Designing a minibinder against elongation factor Tu

The target is elongation factor Tu from Luteimonas, possibly a single domain of it: MRADIRACVHLRAQSEGGRRSAVFNHYRPNVRFLGTDGEAVATALCALRFDAEGPVEPGSTVAAHLKCEAPVALEDGSAFVLVEGGRDVGGGVVVLPPA

The starting minibinder is: NKPSKREIRRAGRELIKAFEKLGKKKSLSSFRRLARREEKKLKRKFSSRRLRREARSDLAFFVVLAKSFRLSPRRAARRAIAYAKHEAKRLLRQ

The two are predicted to dock like this:
């Protein structure tokens, strides 16, 4: 179980159904973590802190830390979807340190 | 025009092959340039603008994985493949 998770995050472009506006550090979407078959295995509200010097625009890819409000059992490379009001606004993969 | 499901599946396989090739590189000294070369090859194979945008996005994701997380080419490729597979499934659902 991990509370502070490193991940590579992509925000979906507005033209592809993503947000209209940029996000800032402490952006708190629901994060739907996926199993190897693509099915949701957990969903948690997570605060994102981006490795970026300013707002993160839709369509961009950036490294981030996720701090989830509930414990999530994760494996390295687990994929996830960012959800706002039931809408997919992005996604990414988890990057755990080497064992 | 919207790509067919067959075209989406083929694009996914071609992306995975590209990431497998990039993962076999010994050095990252020309990493960004090598990824752009693979992007250009894939864009010539895809007739769909949507699939060409997907290739650009997935290769950018790979570059961030390698550079921002300081992963070996093999480790970055493995995670990029995982991402590309999930993105392909999303396209198939649309």
């Amino acid at each position: 179980m991990r509370a502070d998770i490193r991940a590579c995050v992509h925000l979906r472009a507005q033209s592809e159904g993503g947000r209209r506006s940029a996000v800032f550090n402490h952006y708190r979407p629901n994060v739907r973590f996926l199993g190897t078959d693509g099915e949701a295995v957990a969903t948690a509200l997570c605060a994102l802190r981006f490795d970026a010097e300013g707002p993160v625009e839709p369509g961009s890819t950036v490294a981030a830390h996720l701090k989830c409000e509930a414990p999530v059992a994760l494996e390295d490379g687990s994929a996830f979807v960012l959800v706002e009001g039931g809408r997919d606004v992005g996604g990414g993969v988890v990057v755990l340190p080497p064992a | 025009n919207k790509p067919s499901k067959r075209e989406i599946r083929r694009a996914g396989r071609e992306l995975i092959k590209a990431f497998e090739k990039l993962g076999k590189k010994k050095s990252l000294s020309s990493f960004r340039r090598l990824a752009r070369r693979e992007e250009k090859k894939l864009k010539r194979k895809f007739s769909s603008r949507r699939l060409r945008r997907e290739a650009r996005s997935d290769l950018a994701f790979f570059v961030v994985l390698a550079k921002s997380f300081r992963l070996s080419p093999r480790r970055a490729a493995r995670r990029a493949i995982a991402y590309a597979k999930h993105e392909a499934k999303r396209l198939l659902r649309q």

All structures and binding effects here are model predictions, and experiments might show something different.

The first variant, with leucine in place of His86 on the binder's fourth helix, is a better predicted binder. The histidine rests against the target's Leu34 and Ala79, whereas leucine only grazes these and the nearby Phe80, Val81 and Gly92. Closer packing here cannot explain the gain, but a nonpolar side chain may suit this greasy patch better than a polar ring. This variant becomes the running best.

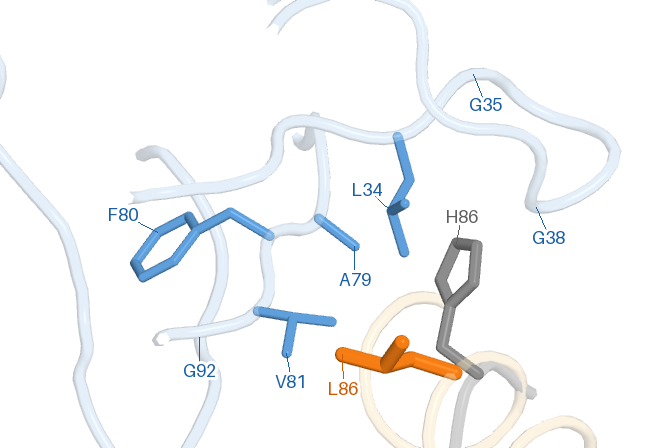
Leucine in place of His86 near the target's Leu34, Ala79 and Val81, with the old side chain gray, the new one orange and target residues blue. The close-ups each come from a single predicted structure, whose polar contacts are dashed; a bond that most other predictions lack is treated as absent in the text.

With glycine in place of Phe69, glutamate in place of Leu86, arginine in place of Lys89 and tyrosine in place of Arg90, the design is predicted to bind far worse. It has no reliable pose, so its contacts are unknown. Glycine removes a ring that lay across the target's Arg6, Ala7, Cys8, Ala63 and Val95, and glutamate brings charge to a nonpolar patch. Either could be costly, and the running best stays.

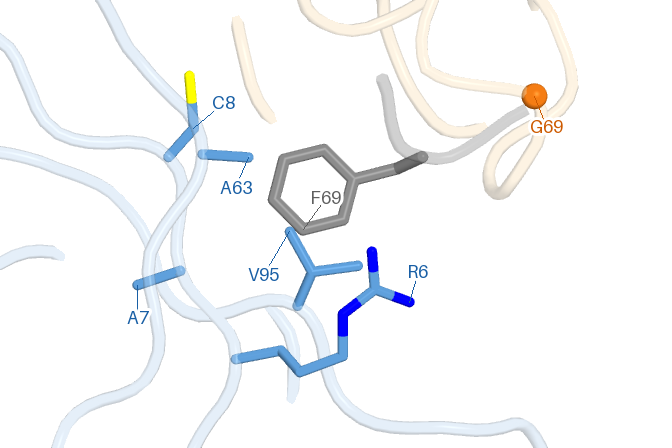
Glycine in place of Phe69, with the variant laid onto the earlier pose, beside the target's Arg6, Cys8 and Val95.

The next variant has leucine in place of Phe31, lysine in place of Ser68, phenylalanine in place of Tyr83 and arginine in place of Lys89. The modelled interface improves. Position 31 makes no lasting contact and position 68 only skims the target. Phe83 covers the target's His10, Gly92 and Val93 as tyrosine did, while Arg89 trades a hydrogen bond to the backbone of target Asp37 for packing against Gly38. No single cause stands out, and all four mutations are carried forward.

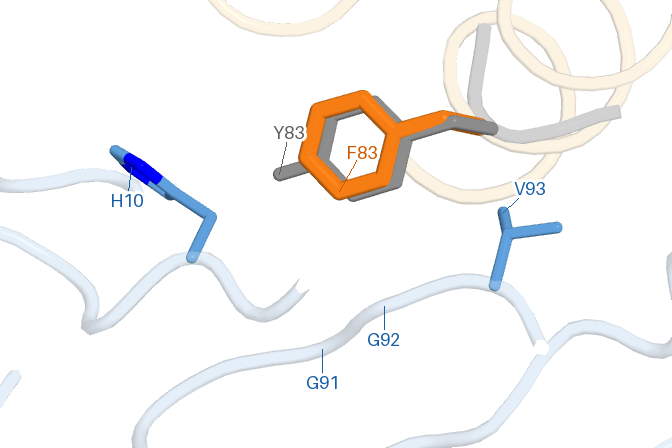
Phenylalanine in place of Tyr83, with the target's His10, Gly92 and Val93.

Proline in place of Leu65, together with lysine in place of Arg79, leaves predicted binding about the same. Proline usually strains a helix, yet here in the third helix it still touches the target's Cys8. Lysine keeps the salt bridge to target Asp76 and adds packing on Gly77 and Val95, while the binder's Phe83 loses Gly92 and Val93. Gains and losses may cancel, and neither mutation is kept.

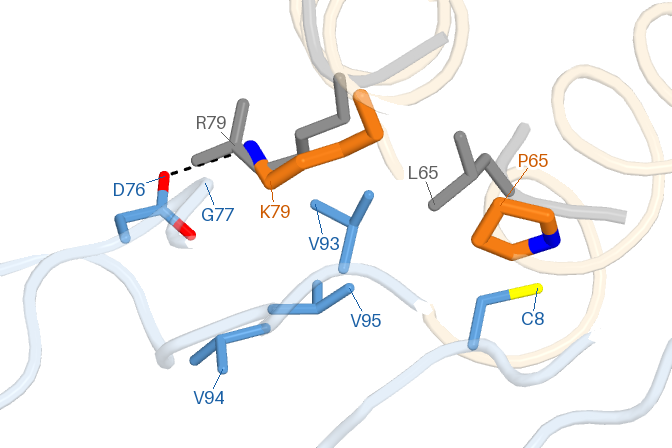
Lysine in place of Arg79 and proline in place of Leu65, with the target's Asp76, Val93 and Cys8.

A variant with asparagine in place of Ser57, lysine in place of Arg75, leucine in place of Phe83 and asparagine in place of Arg90 is a far poorer predicted binder. Asn57 gains a hydrogen bond to the target's His10, but the other mutated residues lose their hold, salt bridges to target Asp76 and Glu16 disappear, and the binder shifts. Leucine may be unable to replace the broad ring at 83, though the lost charge pairs could matter too. The variant is dropped.

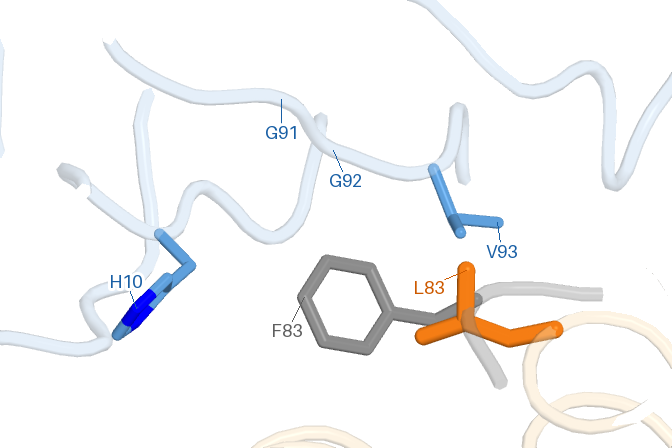
Leucine in place of Phe83, near the target's His10, Gly92 and Val93.

With glutamine in place of Arg79 and lysine in place of Arg90, predicted binding hardly changes. Glutamine replaces the salt bridge to target Asp76 with hydrogen bonds to that residue and the backbone of Gly77 and Val94. Lysine pairs with the target's Asp88 where arginine paired with Glu16. One set of polar contacts seems about as good as the other, and the running best stands.

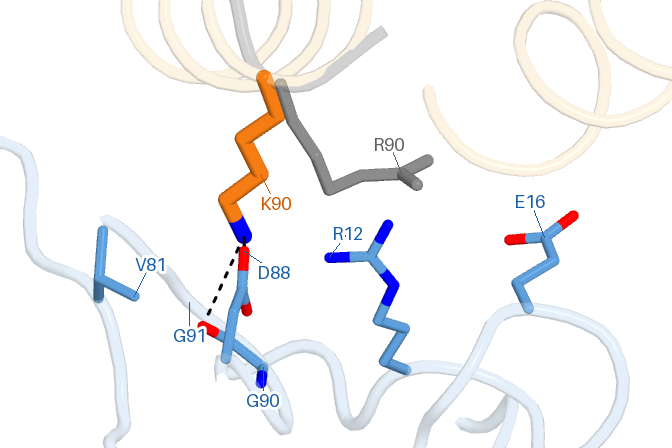
Lysine in place of Arg90, among the target's Arg12, Glu16 and Asp88.

Methionine in place of Phe69 and tyrosine in place of Arg79 give a design predicted to bind more tightly. Flexible methionine, on the third helix, covers the same target residues as the ring did. Tyrosine hydrogen-bonds to the target's Asp76 and packs against it, Gly77, Val93 and Val95, while the binder's Arg78 takes over the salt bridge. A ring with a polar tip plausibly suits this junction of acid and valines, although the mutations are not tested separately. Both enter the running best.

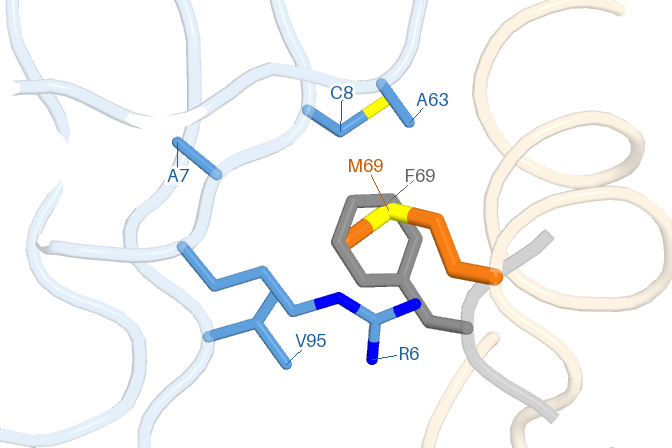
Methionine in place of Phe69, against the target's Arg6, Ala7, Cys8, Ala63 and Val95.

When phenylalanine returns in place of Met69, along with glutamate in place of Arg89, the modelled interface deteriorates. The ring reaches the same partners as methionine, but glutamate loses the arginine's contacts with the target's Thr36 backbone and Gly38. An acid may be unwelcome so near target Asp37, or methionine may simply fit better. Met69 and Arg89 stay.

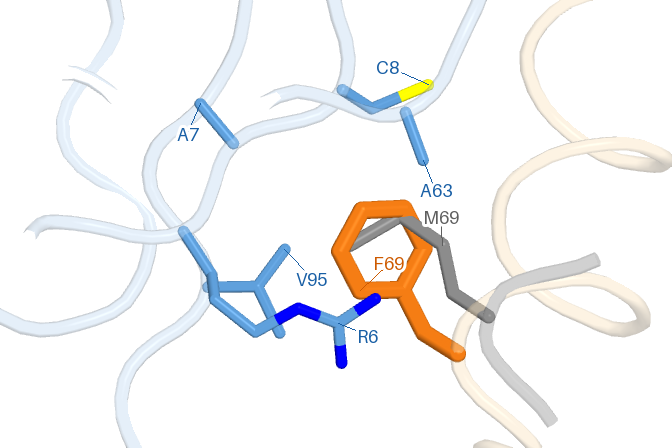
Phenylalanine in place of Met69, with the target's Arg6, Cys8, Ala63 and Val95.

The variant with glutamine in place of Tyr79 and asparagine in place of Leu86 is predicted to bind more weakly. Glutamine retains a hydrogen bond to target Asp76 but no longer reaches Val95. Asparagine touches the target's Leu34 instead of Ala79, returning a polar group to that nonpolar patch. Both mutations reduce hydrophobic cover, a likely reason for the decline, and neither is adopted.

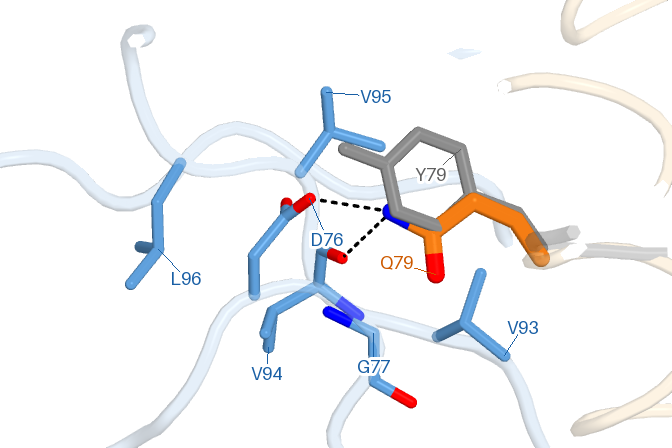
Glutamine in place of Tyr79, beside the target's Asp76, Gly77, Val93 and Val95.

Phenylalanine in place of Glu87, on the fourth helix, makes a poorer predicted binder. Glutamate forms a salt bridge with Arg12 in a target loop, whereas the ring barely reaches that residue, and the binder's Arg90 also stops packing against it. As the only mutation, it suggests that this site rewards a complementary charge over hydrophobic bulk. Glu87 is retained.

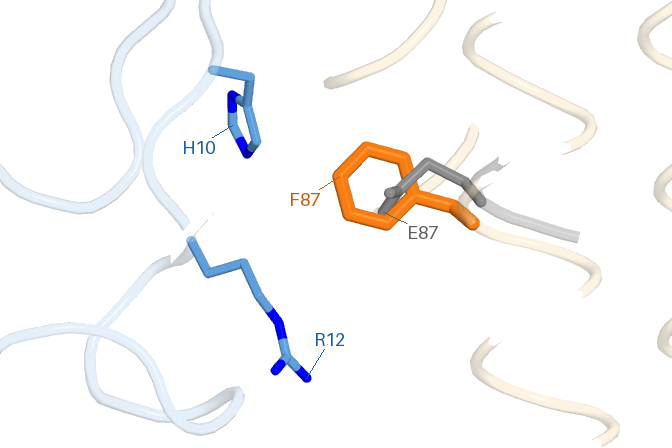
Phenylalanine in place of Glu87, near the target's His10 and Arg12.

With arginine in place of Lys68, the design is predicted to bind about as well as before. Lysine has no persistent contact, and arginine merely brushes the target's Arg6 and Asp51. Swapping bases at the rim seems to matter little, so lysine remains.

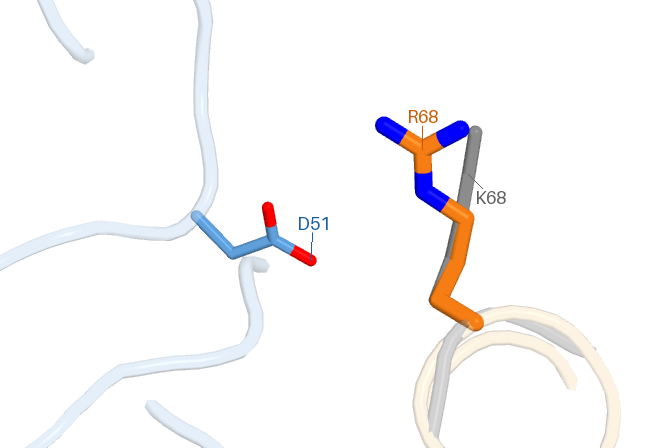
Arginine in place of Lys68, with the target's Asp51.

Another variant combines isoleucine in place of Phe61, arginine in place of Lys68, phenylalanine in place of Leu86 and leucine in place of Ala88. It is predicted to bind worse and is set aside. Isoleucine, on the third helix, keeps the target's Cys8, His10 and Thr61 but loses Gly92 and Val93. Phe86 moves onto target Leu34 and Val81, while binder positions 68 and 88 contribute little contact. The shorter reach at 61 is a reasonable suspect.

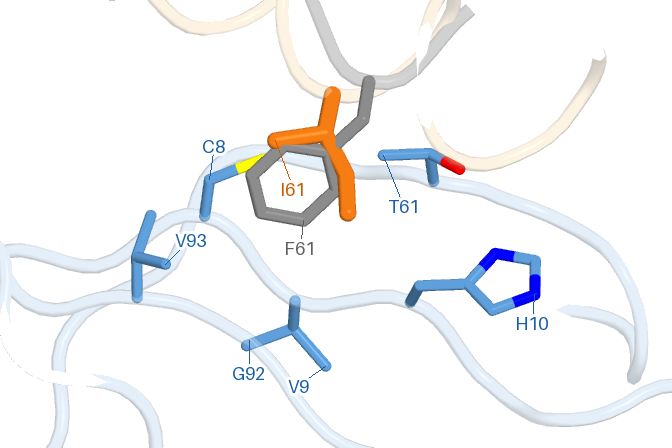
Isoleucine in place of Phe61, with the target's Cys8, His10, Thr61, Gly92 and Val93.

Leucine in place of Ala82 and histidine in place of Arg90 make no real difference to predicted binding. Leucine adds the target's Gly77 to the existing contact with Val93. Histidine hydrogen-bonds to target Asp88 and eases the like-charge pairing with Arg12, though the binder's Arg50 now approaches that arginine. The added contacts bring no net benefit and are not carried forward.

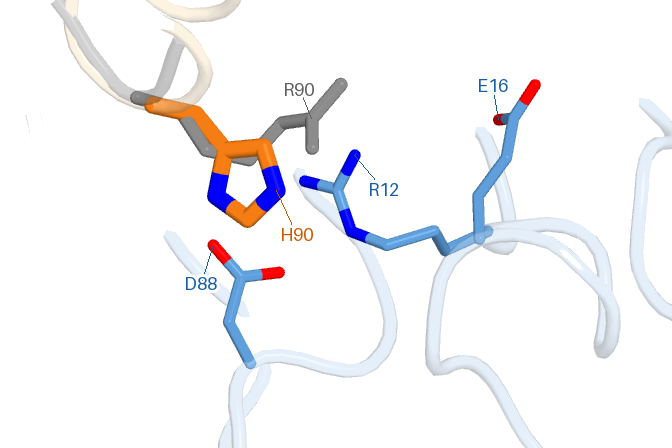
Histidine in place of Arg90, among the target's Arg12, Glu16 and Asp88.

With leucine in place of Phe61 as its only mutation, the next variant is predicted to bind far more weakly. The ring spans the target's Cys8, His10, Thr61, Gly92 and Val93, while leucine holds only Cys8. Hydrophobic character alone is evidently insufficient. A broad, flat side chain probably bridges these strands best, helped by the open space over the glycine. Phe61 stays.

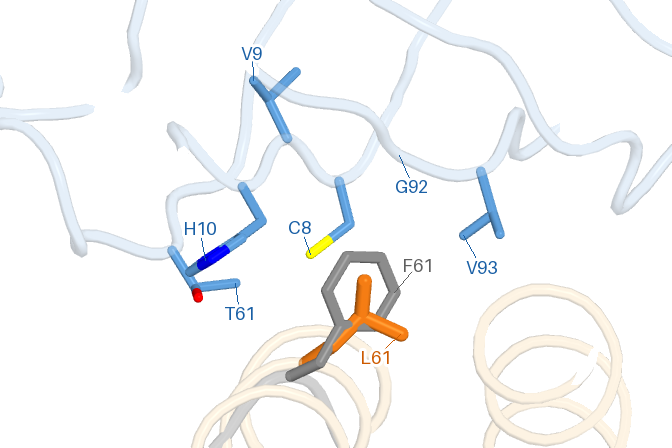
Leucine in place of Phe61, over the target's Cys8, His10, Thr61, Gly92 and Val93.

Lysine in place of Leu42, leucine in place of Met69, valine in place of Leu71 and asparagine in place of Tyr79 yield a poorer predicted binder. Position 42 stays clear of the target. The other mutations all withdraw from the target's Val95: Leu69 and Asn79 lose it, and Val71, in a binder loop, scarcely touches it. Asparagine also gives up the hydrogen bond to target Asp76. Uncovering the valine may explain much of the loss, and the running best is unchanged.

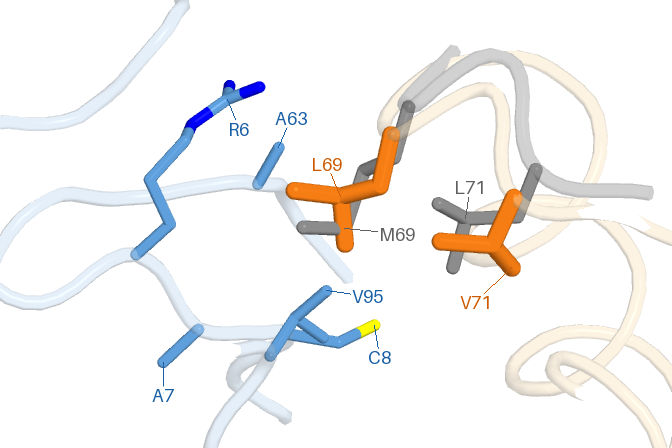
Leucine in place of Met69 and valine in place of Leu71, near the target's Cys8, Ala63 and Val95.

With serine in place of Phe61 and serine in place of Phe83, the modelled interface deteriorates sharply. Both rings lie on the target's His10, Gly92 and Val93, and the small polar replacements make only glancing contacts with the target. This presumably hollows out the centre of the interface, so the rings are kept.

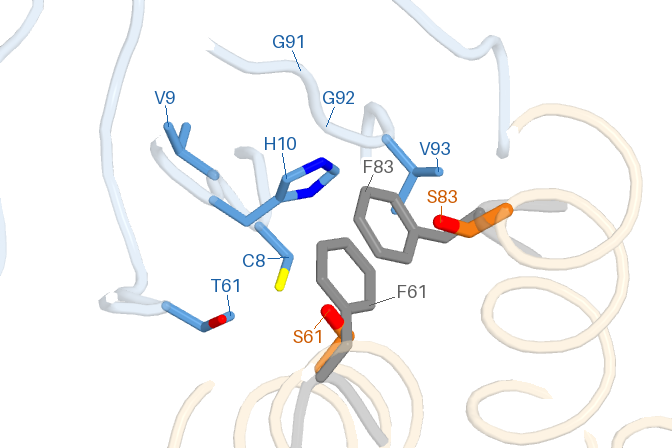
Serines in place of Phe61 and Phe83, with the target's Cys8, His10, Gly92 and Val93.

A variant carrying phenylalanine in place of Glu54, isoleucine in place of Phe61, leucine in place of Met69 and leucine in place of Tyr79 is predicted to bind much worse. Phe54 finds no stable partner. On the target, Ile61 loses His10, Gly92 and Val93, Leu69 loses Ala7 and Cys8, and Leu79 retains only Gly77. These branched side chains seem to lack the necessary reach, and the variant is discarded.

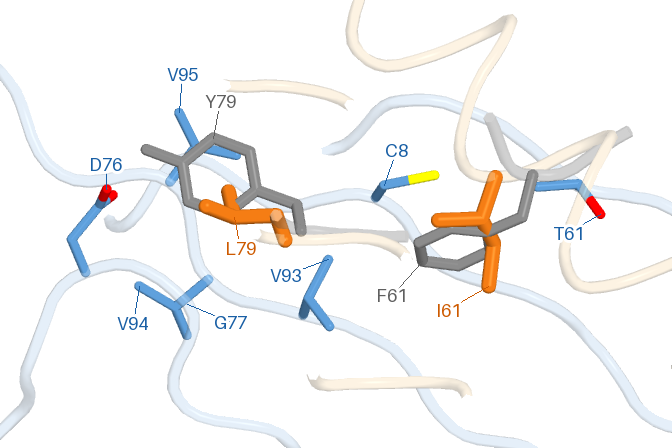
Leucine in place of Tyr79 and isoleucine in place of Phe61, with the target's Cys8, Thr61, Gly77 and Val93.

Lysine in place of Ser57, with tyrosine in place of Phe83, leaves predicted binding essentially level. Lysine packs on the target's His10 but brings positive charge near Arg12. Tyrosine preserves the contacts with target His10, Gly92 and Val93, suggesting that either ring serves. Neither mutation is taken up.

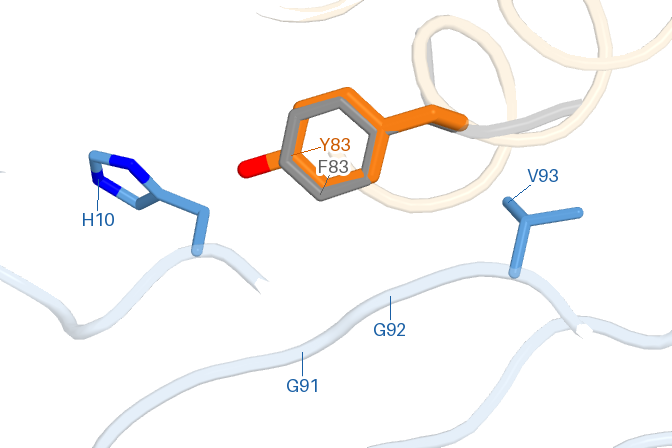
Tyrosine in place of Phe83, against the target's His10, Gly92 and Val93.

The overall best is the variant that introduced Met69 and Tyr79, which also carries Leu31, Lys68, Phe83, Leu86 and Arg89. It has a confidently modelled interface and is predicted to bind far better than the starting design. Its sequence is: NKPSKREIRRAGRELIKAFEKLGKKKSLSSLRRLARREEKKLKRKFSSRRLRREARSDLAFFVVLAKKMRLSPRRAARYAIAFAKLEARRLLRQ

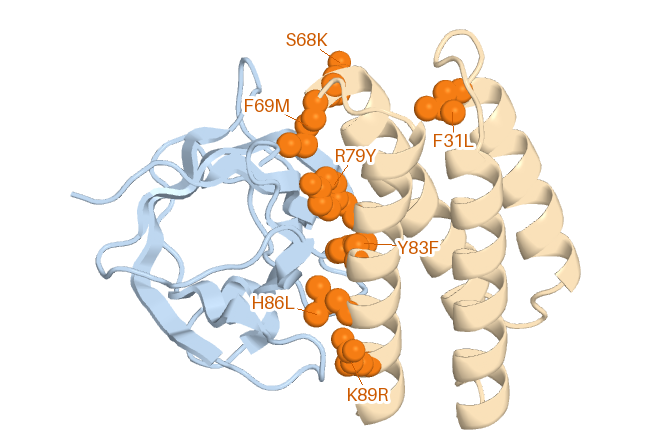
The final complex, with the target pale blue, the binder pale orange and side chains that differ from the start as orange spheres.

The predictions favor a binder whose third and fourth helices lay aromatic rings across the target's strands around Cys8, His10, Gly92 and Val93. Phenylalanine at binder position 61 has the clearest support, partnered by phenylalanine or tyrosine at 83. Met69 and Leu71 cover the target's Val95, and Tyr79 joins them while hydrogen-bonding to target Asp76, although their separate contributions are unresolved. Leucine is preferred to histidine at 86, beside the target's Ala79.

Around this core, the predictions favor glutamate at binder position 87 opposite the target's Arg12 and, less certainly, a basic residue at 89. Positions 68 and 90 tolerate some substitution. They weigh against smaller side chains at 61 and 83, and against trading the salt bridge at 87 for bulk. On the evidence of combined mutations, uncovering the target's Val95 and placing polar residues at binder position 86 are also best avoided.